The target is galectin-1-like isoform X1 from Antechinus flavipes.

Target sequence: MWIPFLILLLTCVTWRRSQFASLNLSFLPLFAINLNLQPGSILRLVGDISSNAYQFTIALNNIDNSTALHFTARFNYLRDHNKIVCNTRNNGKWGKEIRQNYFPFLKGIRVEIFIAFQGTYFKIKLPDGYEFSVPNRNEITLIETLGVSGDIIIRALSFE

Starting binder sequence: MKNYLKPESKDALNKIKTIEFLSDKEVLITFKDGDKVLVKIKELGKPTTFKDKDGNKYKLKLS

Computed backbone of the complex, before any changes:
């Protein structure tokens, strides 16, 4: 049974509207899959965005807990509205945020996202044909985990 | 409380083409050679083991 346990874990964090809605969905099971992505690899992700979504996050990490790509879609989260925010993390420290104004996501709609590991950068393909690149700042040569969290239910993963 | 798929080796991981989450109890694995395995989850939170046609083992855990 895949059912979030919203009631027991969310009751103490209700003083902000965005936090409250995020709490309704933030305890969906964290989805983490072992990967072997190398330069030239393409990850295809299909997911269903919740009808009341606040944010979802895709993270690509290596084994030493460095994050090569942290991709967040923020419908209403913190002070952001309809913003894509990307970052990297190395030795516990986040880099400078890379923000996109184009936002092709709709609440309650299925999405398909492609992430191509090109070596020195990631090429990200979104719905409606929008593409952008995020640099691989930490010289990571192997992606070993995928983490997905937030207001999205993963339906398929494909590796090419 | 994490979902995972853990193959026995890196070579075994490379044999997987597609993972489809059909329900909380059924996951369809398509291998690059076209072979398919339907993994039926008996108990959430505990690993289920499955094999490809070459005998490589995989552990799948849904929470």
């Amino acid at each position: 049974m895949w059912i979030p346990f919203l009631i027991l874990l969310l009751t103490c964090v209700t003083w902000r509207r965005s936090q409250f809605a995020s709490l309704n969905l933030s305890f969906l099971p964290l989805f983490a899959i072992n990967l072997n992505l190398q330069p030239g690899s393409i990850l295809r992700l299909v997911g269903d965005i919740s009808s009341n979504a606040y944010q979802f996050t895709i993270a690509l990490n290596n084994i030493d807990n460095s994050t090569a790509l942290h991709f967040t879609a923020r419908f209403n989260y913190l002070r952001d509205h309809n913003k894509i925010v990307c970052n990297t993390r190395n030795n516990g420290k986040w880099g400078k945020e890379i923000r996109q104004n184009y936002f092709p996501f709709l609440k309650g709609i299925r999405v398909e996202i492609f992430i191509a590991f090109q070596g020195t950068y990631f090429k990200i393909k979104l719905p409606d044909g929008y593409e952008f690149s995020v640099p691989n700042r930490n010289e990571i040569t192997l992606i070993e985990t995928l983490g997905v969290s937030g207001d999205i239910i993963i339906r398929a993963l494909s590796f090419e | 409380m994490k979902n995972y798929l853990k193959p026995e080796s890196k070579d075994a991981l490379n044999k997987i083409k597609t993972i489809e989450f059909l329900s909380d109890k059924e996951v369809l694995i398509t291998f690059k050679d076209g072979d398919k395995v339907l993994v039926k989850i008996k108990e959430l939170g505990k690993p289920t083991t499955f094999k490809d046609k070459d005998g490589n083992k995989y552990k799948l855990k849904l929470s």

All structures and outcomes here are computed rather than measured, with the effect of each sequence change inferred from how a structure prediction model rates the interface.

## Round 1: Lys2→Val/Tyr4→Leu

This pair in the binder's first strand is predicted to be neutral. Lys2 rests against target Leu30, whereas Val2, in a shifted pose, meets target Leu9 and Phe31. Position 4 only grazes the target with either side chain, and binder Asn3 moves its packing from target Phe31 to Leu30. The strand seems to trade one set of contacts for a comparable one, and the starting design remains the template.

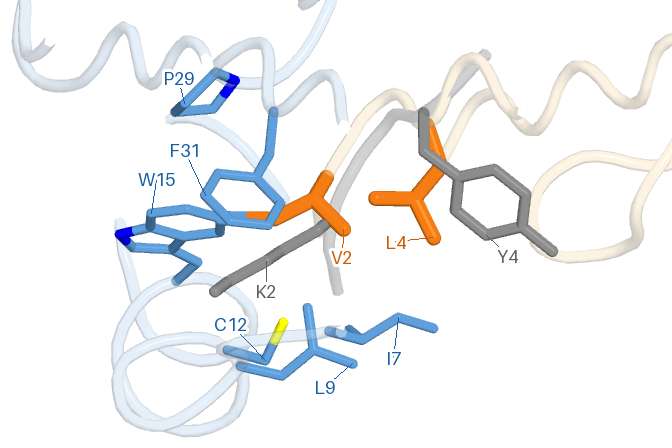
Lys2→Val/Tyr4→Leu near target Leu9, Pro29 and Phe31, with the old binder laid onto the new pose, old side chains in gray, new ones in orange and target residues in blue. Each close-up shows one of several predicted models, with close polar atoms joined by dashes; a bond that most other predictions lack is treated as absent in the text.

## Round 2: Thr18→Val/Phe21→Leu

With these two substitutions in the second strand, the design ranks far worse. In the template, Thr18 hydrogen-bonds to target Ser158, while Phe21 lies against target Ile154 and Arg155 and pairs with the Arg155 backbone. Valine lacks the hydroxyl and leucine lacks the flat ring. Either loss could matter, but the model cannot place this variant reliably, so there are no new contacts to compare.

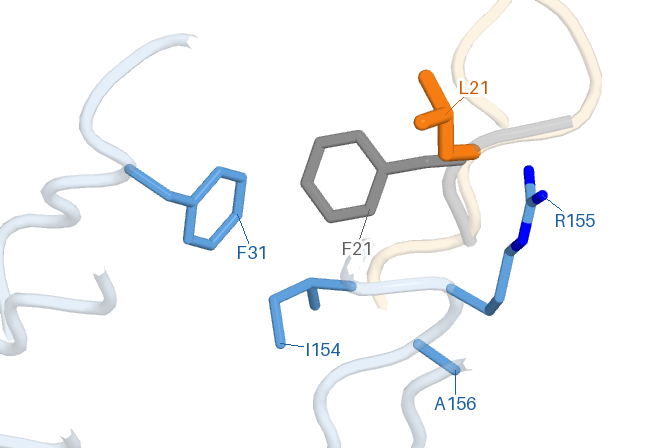
Phe21→Leu, with the variant laid onto the earlier design's pose beside target Phe31, Ile154, Arg155 and Ala156.

## Round 3: Phe21→Tyr/Lys32→Glu

The predicted effect of this combination is strongly negative. Tyr21 keeps the backbone bond to target Arg155 and the contact with Ile154, but no longer packs against Arg155. Glu32, in a binder loop, loses the lysine's faint contact with target Phe159. The pose shifts, costing binder Asn14 and Thr18 their hydrogen bonds to target Asn36 and Ser158. The blame cannot be divided from this round alone.

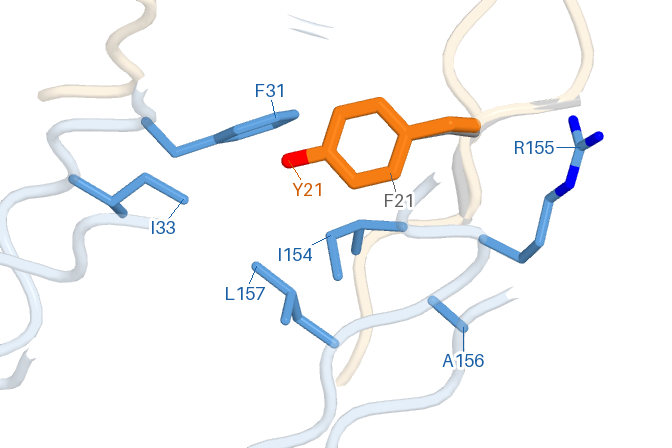
Phe21→Tyr among target Phe31, Ile154, Arg155 and Leu157.

## Round 4: Lys17→Pro

Lys17→Pro, in the second strand, is predicted to be highly deleterious. Lys17 forms a backbone hydrogen bond with target Phe159, part of the pairing between the two proteins' strands. Proline has no amide hydrogen to donate and fits poorly within a sheet, so it probably disrupts that pairing. No dependable pose emerges to confirm this.

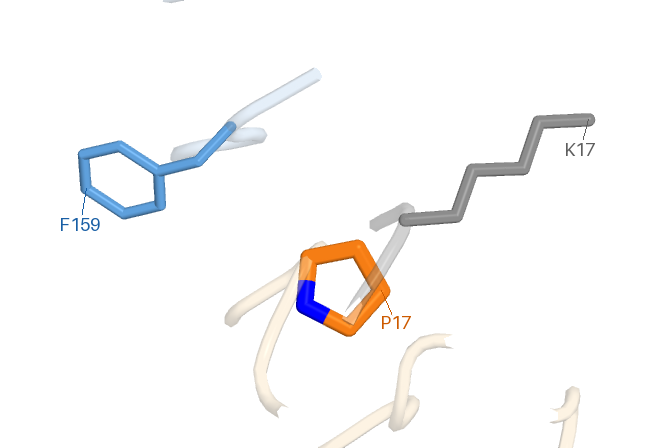
Lys17→Pro beside target Phe159.

## Round 5: Asn14→Arg

The Asn14→Arg variant, changed in the binder's helix, ranks worse. Asn14 hydrogen-bonds to target Asn36, while the much longer arginine bonds to target Gln38, and the binder adopts a different pose. A short polar side chain may simply match the distance to Asn36 better. The template is still the starting design.

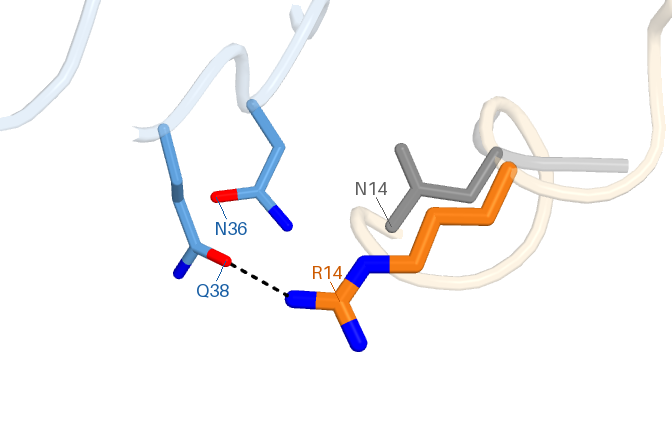
Asn14→Arg near target Asn36 and Gln38, with the old binder laid onto the new pose.

## Round 6: Asn3→Tyr/Leu13→Gln

Together, Asn3→Tyr in the first strand and Leu13→Gln in the helix are predicted to make the design bind more tightly. Asn3 lies against target Phe31 and pairs with the backbone of Ala32. Tyr3 instead pairs with target Pro29 and Phe31 and packs against the hydrophobic Leu30 and Ile154. In the shifted pose, binder Leu5 gains backbone bonds to target Phe31 and Ile33 and a contact with Ala32, although binder Ile19 loses touch with target Phe159.

Leu13 leans on target Asn34, Leu35 and Asn36. Gln13 keeps the Leu35 contact and adds a hydrogen bond to the Asn36 backbone, which a leucine side chain cannot make. Longer strand pairing and a better polar match are both plausible causes, and neither substitution is tested alone. Both carry forward into the new template.

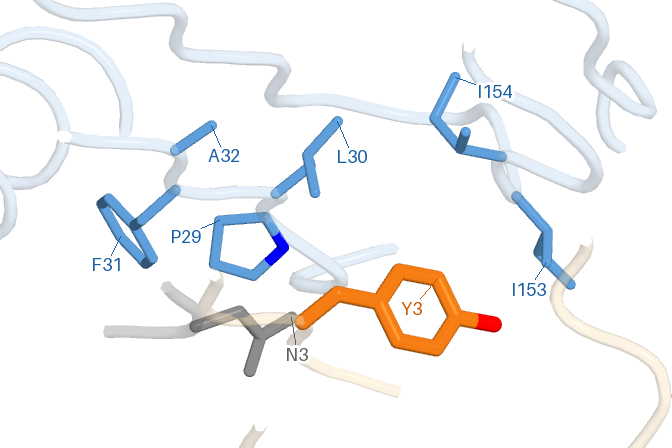
Asn3→Tyr among target Pro29, Leu30, Phe31 and Ile154.

## Round 7: Phe21→Tyr

On its own, Phe21→Tyr ranks far worse than the new template. Phe21 now nestles against target Ile154, Arg155 and Ala156. Tyr21 retains the backbone bond to Arg155, but its side chain contacts target Leu30 and Leu157 instead, and binder Leu5 loses contact with target Ala32. The added hydroxyl may be too bulky or too polar for the place the phenyl ring occupies.

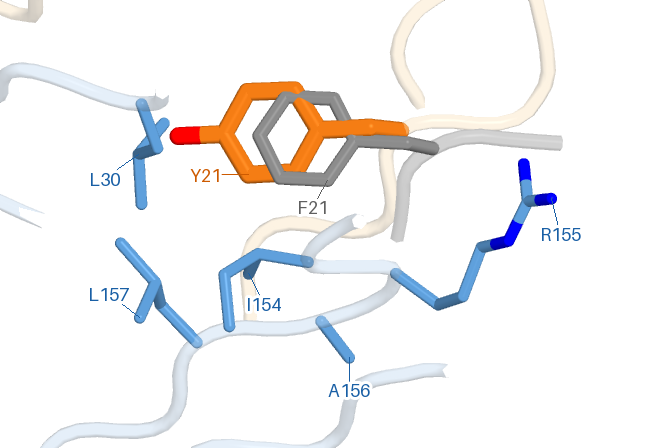
Phe21→Tyr with target Leu30, Ile154, Arg155, Ala156 and Leu157.

## Round 8: Phe21→Arg

Arginine at position 21 has a large negative predicted effect. The backbone bond to target Arg155 survives, but all of the phenylalanine's packing against Ile154, Arg155 and Ala156 disappears. A flexible, charged side chain is probably a poor match for this largely nonpolar patch, and strand pairing alone evidently does not compensate.

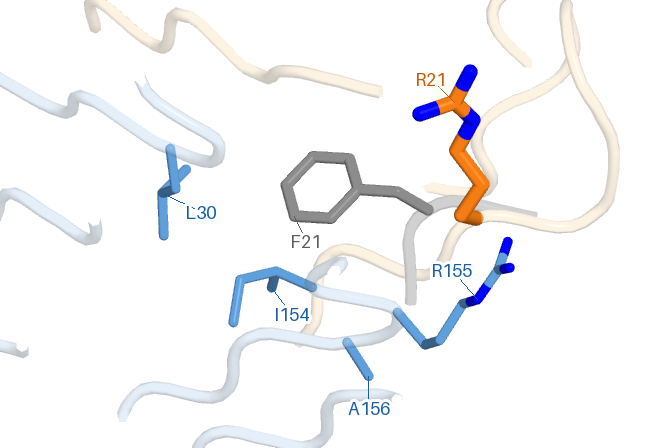
Phe21→Arg near target Leu30, Ile154, Arg155 and Ala156.

## Round 9: Phe21→His

The Phe21→His design is predicted to bind much more weakly. His21 still pairs with target Arg155 and rests against it, but loses Ile154 and Ala156. Aromatic character appears insufficient, presumably because this ring is smaller and more polar than a phenyl group.

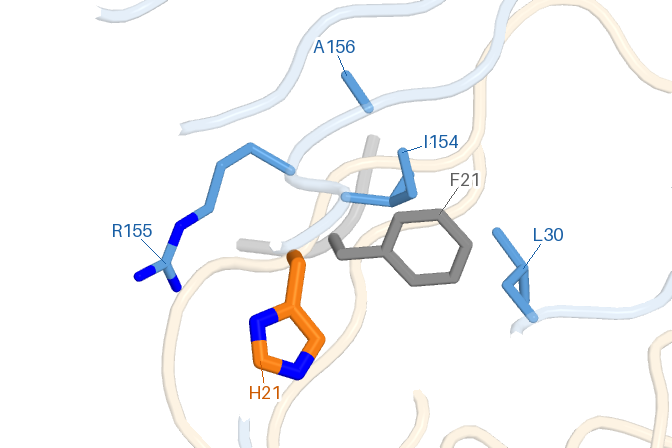
Phe21→His alongside target Ile154, Arg155 and Ala156.

## Round 10: Ser9→Asn/Phe21→Glu

These two substitutions rank far worse. Ser9, in the loop before the helix, only brushes target Asn34, whereas Phe21 covers target Ile154, Arg155 and Ala156. The variant has no trustworthy pose to inspect. An acid on that nonpolar patch is the likelier problem, given the single substitutions at position 21, though Asn9 may contribute.

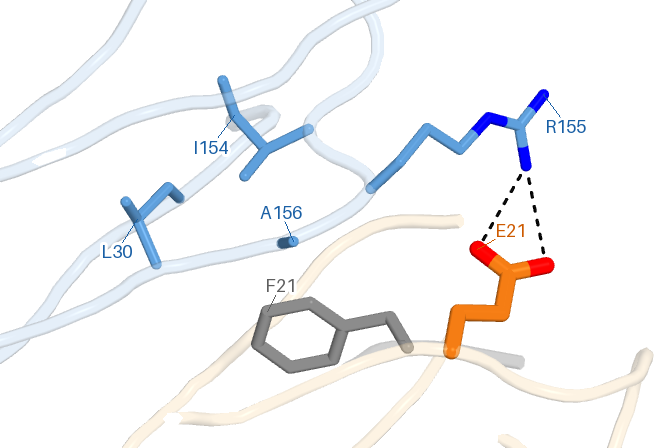
Phe21→Glu with target Leu30, Ile154, Arg155 and Ala156.

## Round 11: Glu8→Ile

Glu8→Ile, in the same loop, is predicted to be strongly deleterious. Glu8 has only a marginal contact with target Asn34, and Ile8 has no consistent one, which hardly explains so large an effect. However, the pose shifts, and binder Tyr3 and Leu5 lose their backbone bonds to target Pro29 and Phe31. New packing by binder Tyr3 and Ile19 does not make up for it. A branched, hydrophobic residue may reshape the loop and misalign the preceding strand.

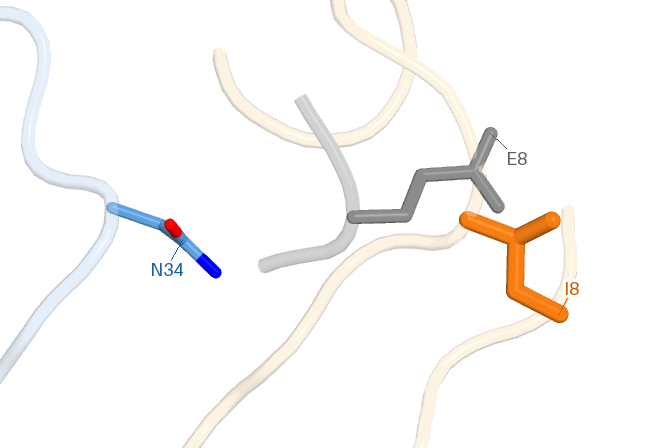
Glu8→Ile near target Asn34.

## Round 12: Ser9→Gly/Lys32→Met

For this pair of loop substitutions, the predicted effect is strongly negative. Met32 settles against target Phe159, which Lys32 only skims, while Gly9 gives up the serine's light contact with target Asn34. The pose shifts, and the backbone bonds from binder Tyr3 and Leu5 to target Pro29 and Phe31 again disappear. Glycine might loosen the loop that positions the first strand, but its effect cannot be separated from the methionine's.

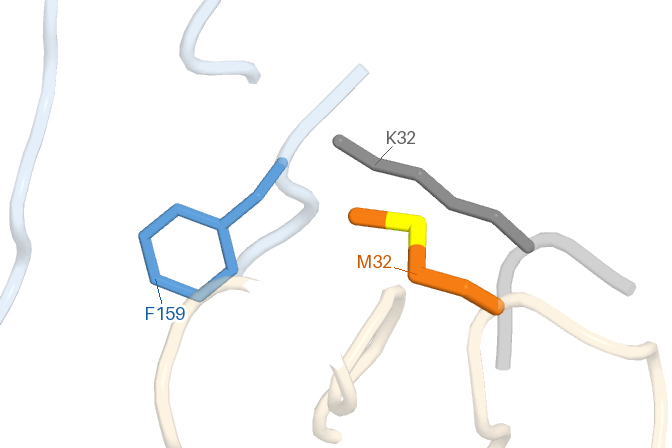
Lys32→Met beside target Phe159.

## Round 13: Leu5→Met/Phe21→Leu

Changing both strands in this way ranks far worse. Leu5 pairs with target Phe31 and Ile33 and contacts Ala32, but Met5, in a shifted pose, merely grazes them. Leu21 holds on to target Arg155 while losing Ile154 and Ala156. Both new side chains are hydrophobic, which suggests that shape matters too, at one position or both.

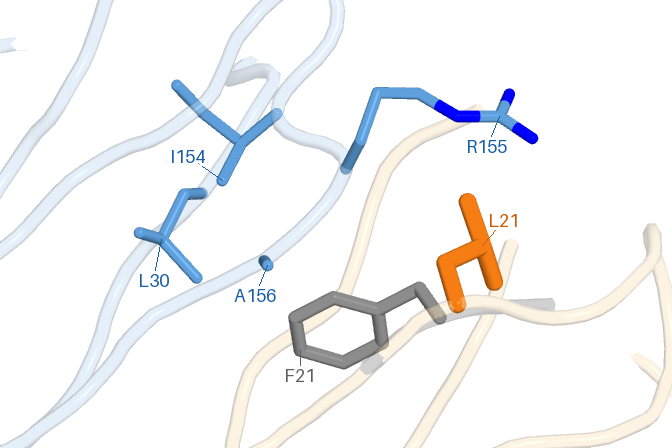
Phe21→Leu near target Leu30, Ile154, Arg155 and Ala156.

## Round 14: Tyr4→Glu/Phe21→Leu

This variant is predicted to bind far more weakly. Tyr4 lies across target Phe31 and Ile33, a hydrophobic surface that Glu4 leaves for a slight contact with Ala32. Leu21 keeps its backbone bond to target Arg155 but packs against Phe31 in place of the phenylalanine's partners. The pose shifts, and the first strand loses its pairing with target Pro29 and Phe31. Losing either aromatic ring could be responsible.

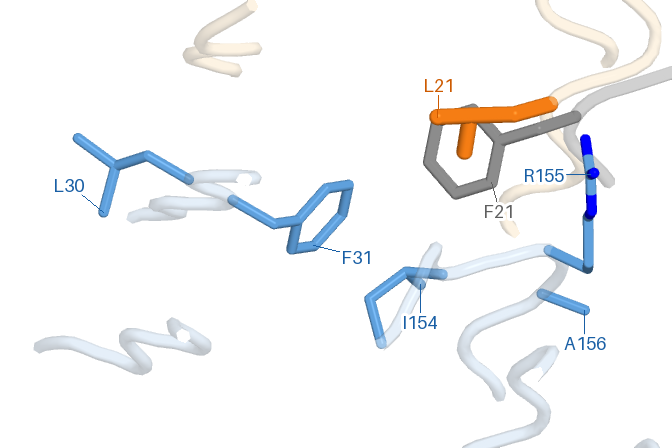
Phe21→Leu among target Phe31, Ile154, Arg155 and Ala156.

## Round 15: Pro7→Ala/Lys32→Arg

Pro7→Ala at the end of the first strand, combined with Lys32→Arg, ranks about the same as the template. Ala7 loses the hydrogen bond from the proline's backbone to target Asn34. Arg32 reaches the backbone of target Phe159 and Glu160, forming hydrogen bonds that the lysine does not. As the pose shifts, binder Tyr3 and Leu5 lose some strand pairing, but binder Met1 picks up backbone bonds to target Pro29 and Phe31. Gains and losses seem to cancel, and neither substitution is kept.

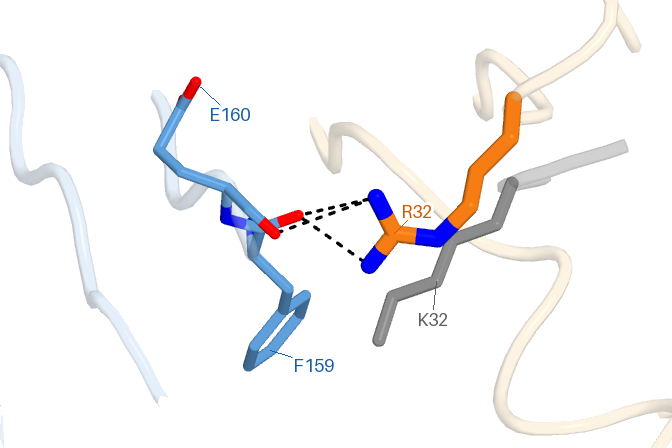
Lys32→Arg next to target Phe159 and Glu160.

## Round 16: Glu20→Leu

The predicted effect of Glu20→Leu, in the second strand, is negative. Both side chains sit at the fringe of target Arg155 and Ala156, so the contacts do not explain the result. One possibility is that glutamate offers a loose electrostatic attraction to the arginine, which leucine cannot provide. The round 6 design stays as the template.

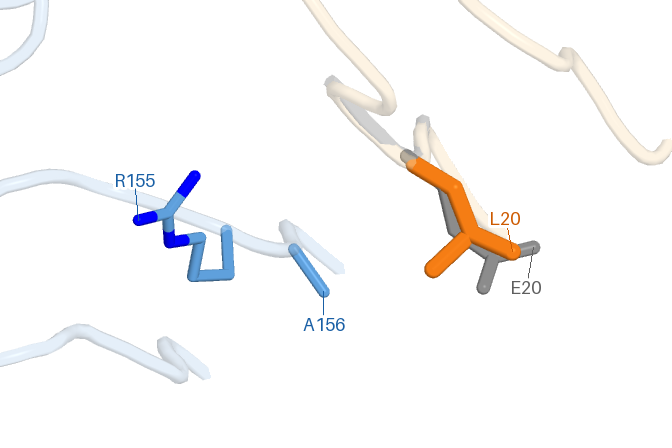
Glu20→Leu near target Arg155 and Ala156, with the old binder laid onto the new pose.

## Round 17: Leu5→Phe

With Leu5→Phe in the first strand, the design ranks better. Phe5 preserves the leucine's backbone bonds to target Phe31 and Ile33 and its contact with Ala32, and also reaches target Leu35. Binder Pro7 gains packing against target Asn34. The larger, rigid ring probably covers more hydrophobic surface without disturbing the strand pairing. This substitution is kept.

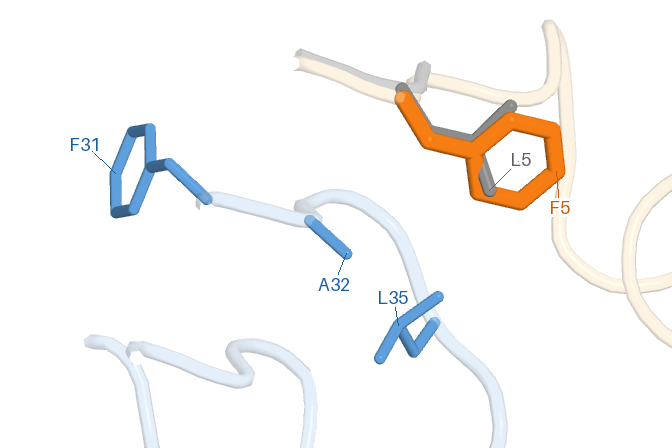
Leu5→Phe with target Phe31, Ala32 and Leu35.

## The resulting design and what the predictions favor

The best design overall carries Asn3→Tyr/Leu5→Phe/Leu13→Gln. It ranks far better than the starting design, and its interface is predicted with confidence.

Final binder sequence: MKYYFKPESKDAQNKIKTIEFLSDKEVLITFKDGDKVLVKIKELGKPTTFKDKDGNKYKLKLS

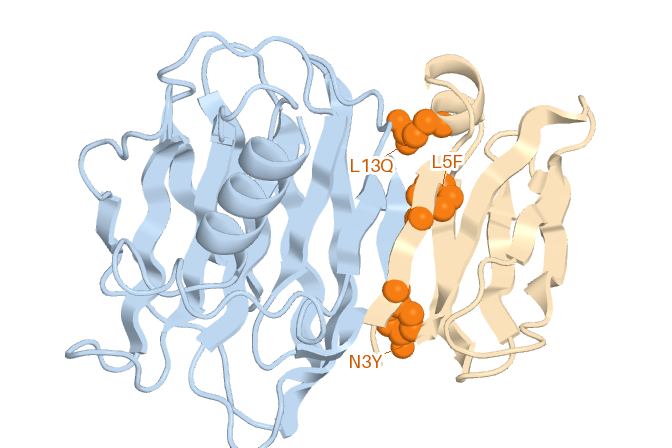
The whole final complex, with the target in pale blue, the binder in pale orange and the side chains of Asn3→Tyr/Leu5→Phe/Leu13→Gln as orange spheres.

The predictions favor a binder that pairs backbone to backbone with two stretches of this target. Binder positions 3 and 5 pair with target Pro29, Phe31 and Ile33, while positions 17, 19 and 21 pair with target Phe159, Leu157 and Arg155.

Aromatic side chains complement that pairing. Position 21 favors phenylalanine against target Ile154 and Arg155, since tyrosine, arginine and histidine each rank far worse alone, and leucine and glutamate do so in combinations. Position 5 favors a phenylalanine that reaches target Leu35. Tyr3 against target Ile154 and Tyr4 across target Phe31 and Ile33 also suit the modelled interface, though neither is tested in isolation.

Polar partners appear to suit target Asn36 and Ser158, with binder Gln13 and Asn14 bonding to the former and Thr18 to the latter. In the final model, binder Lys10 and Lys17 also form salt bridges with target Glu144 and Glu160.

The predictions argue against proline at 17, arginine at 14, leucine at 20 and isoleucine at 8. They also call for caution with any loop change that unseats the first strand, even where the residue itself has little contact with the target.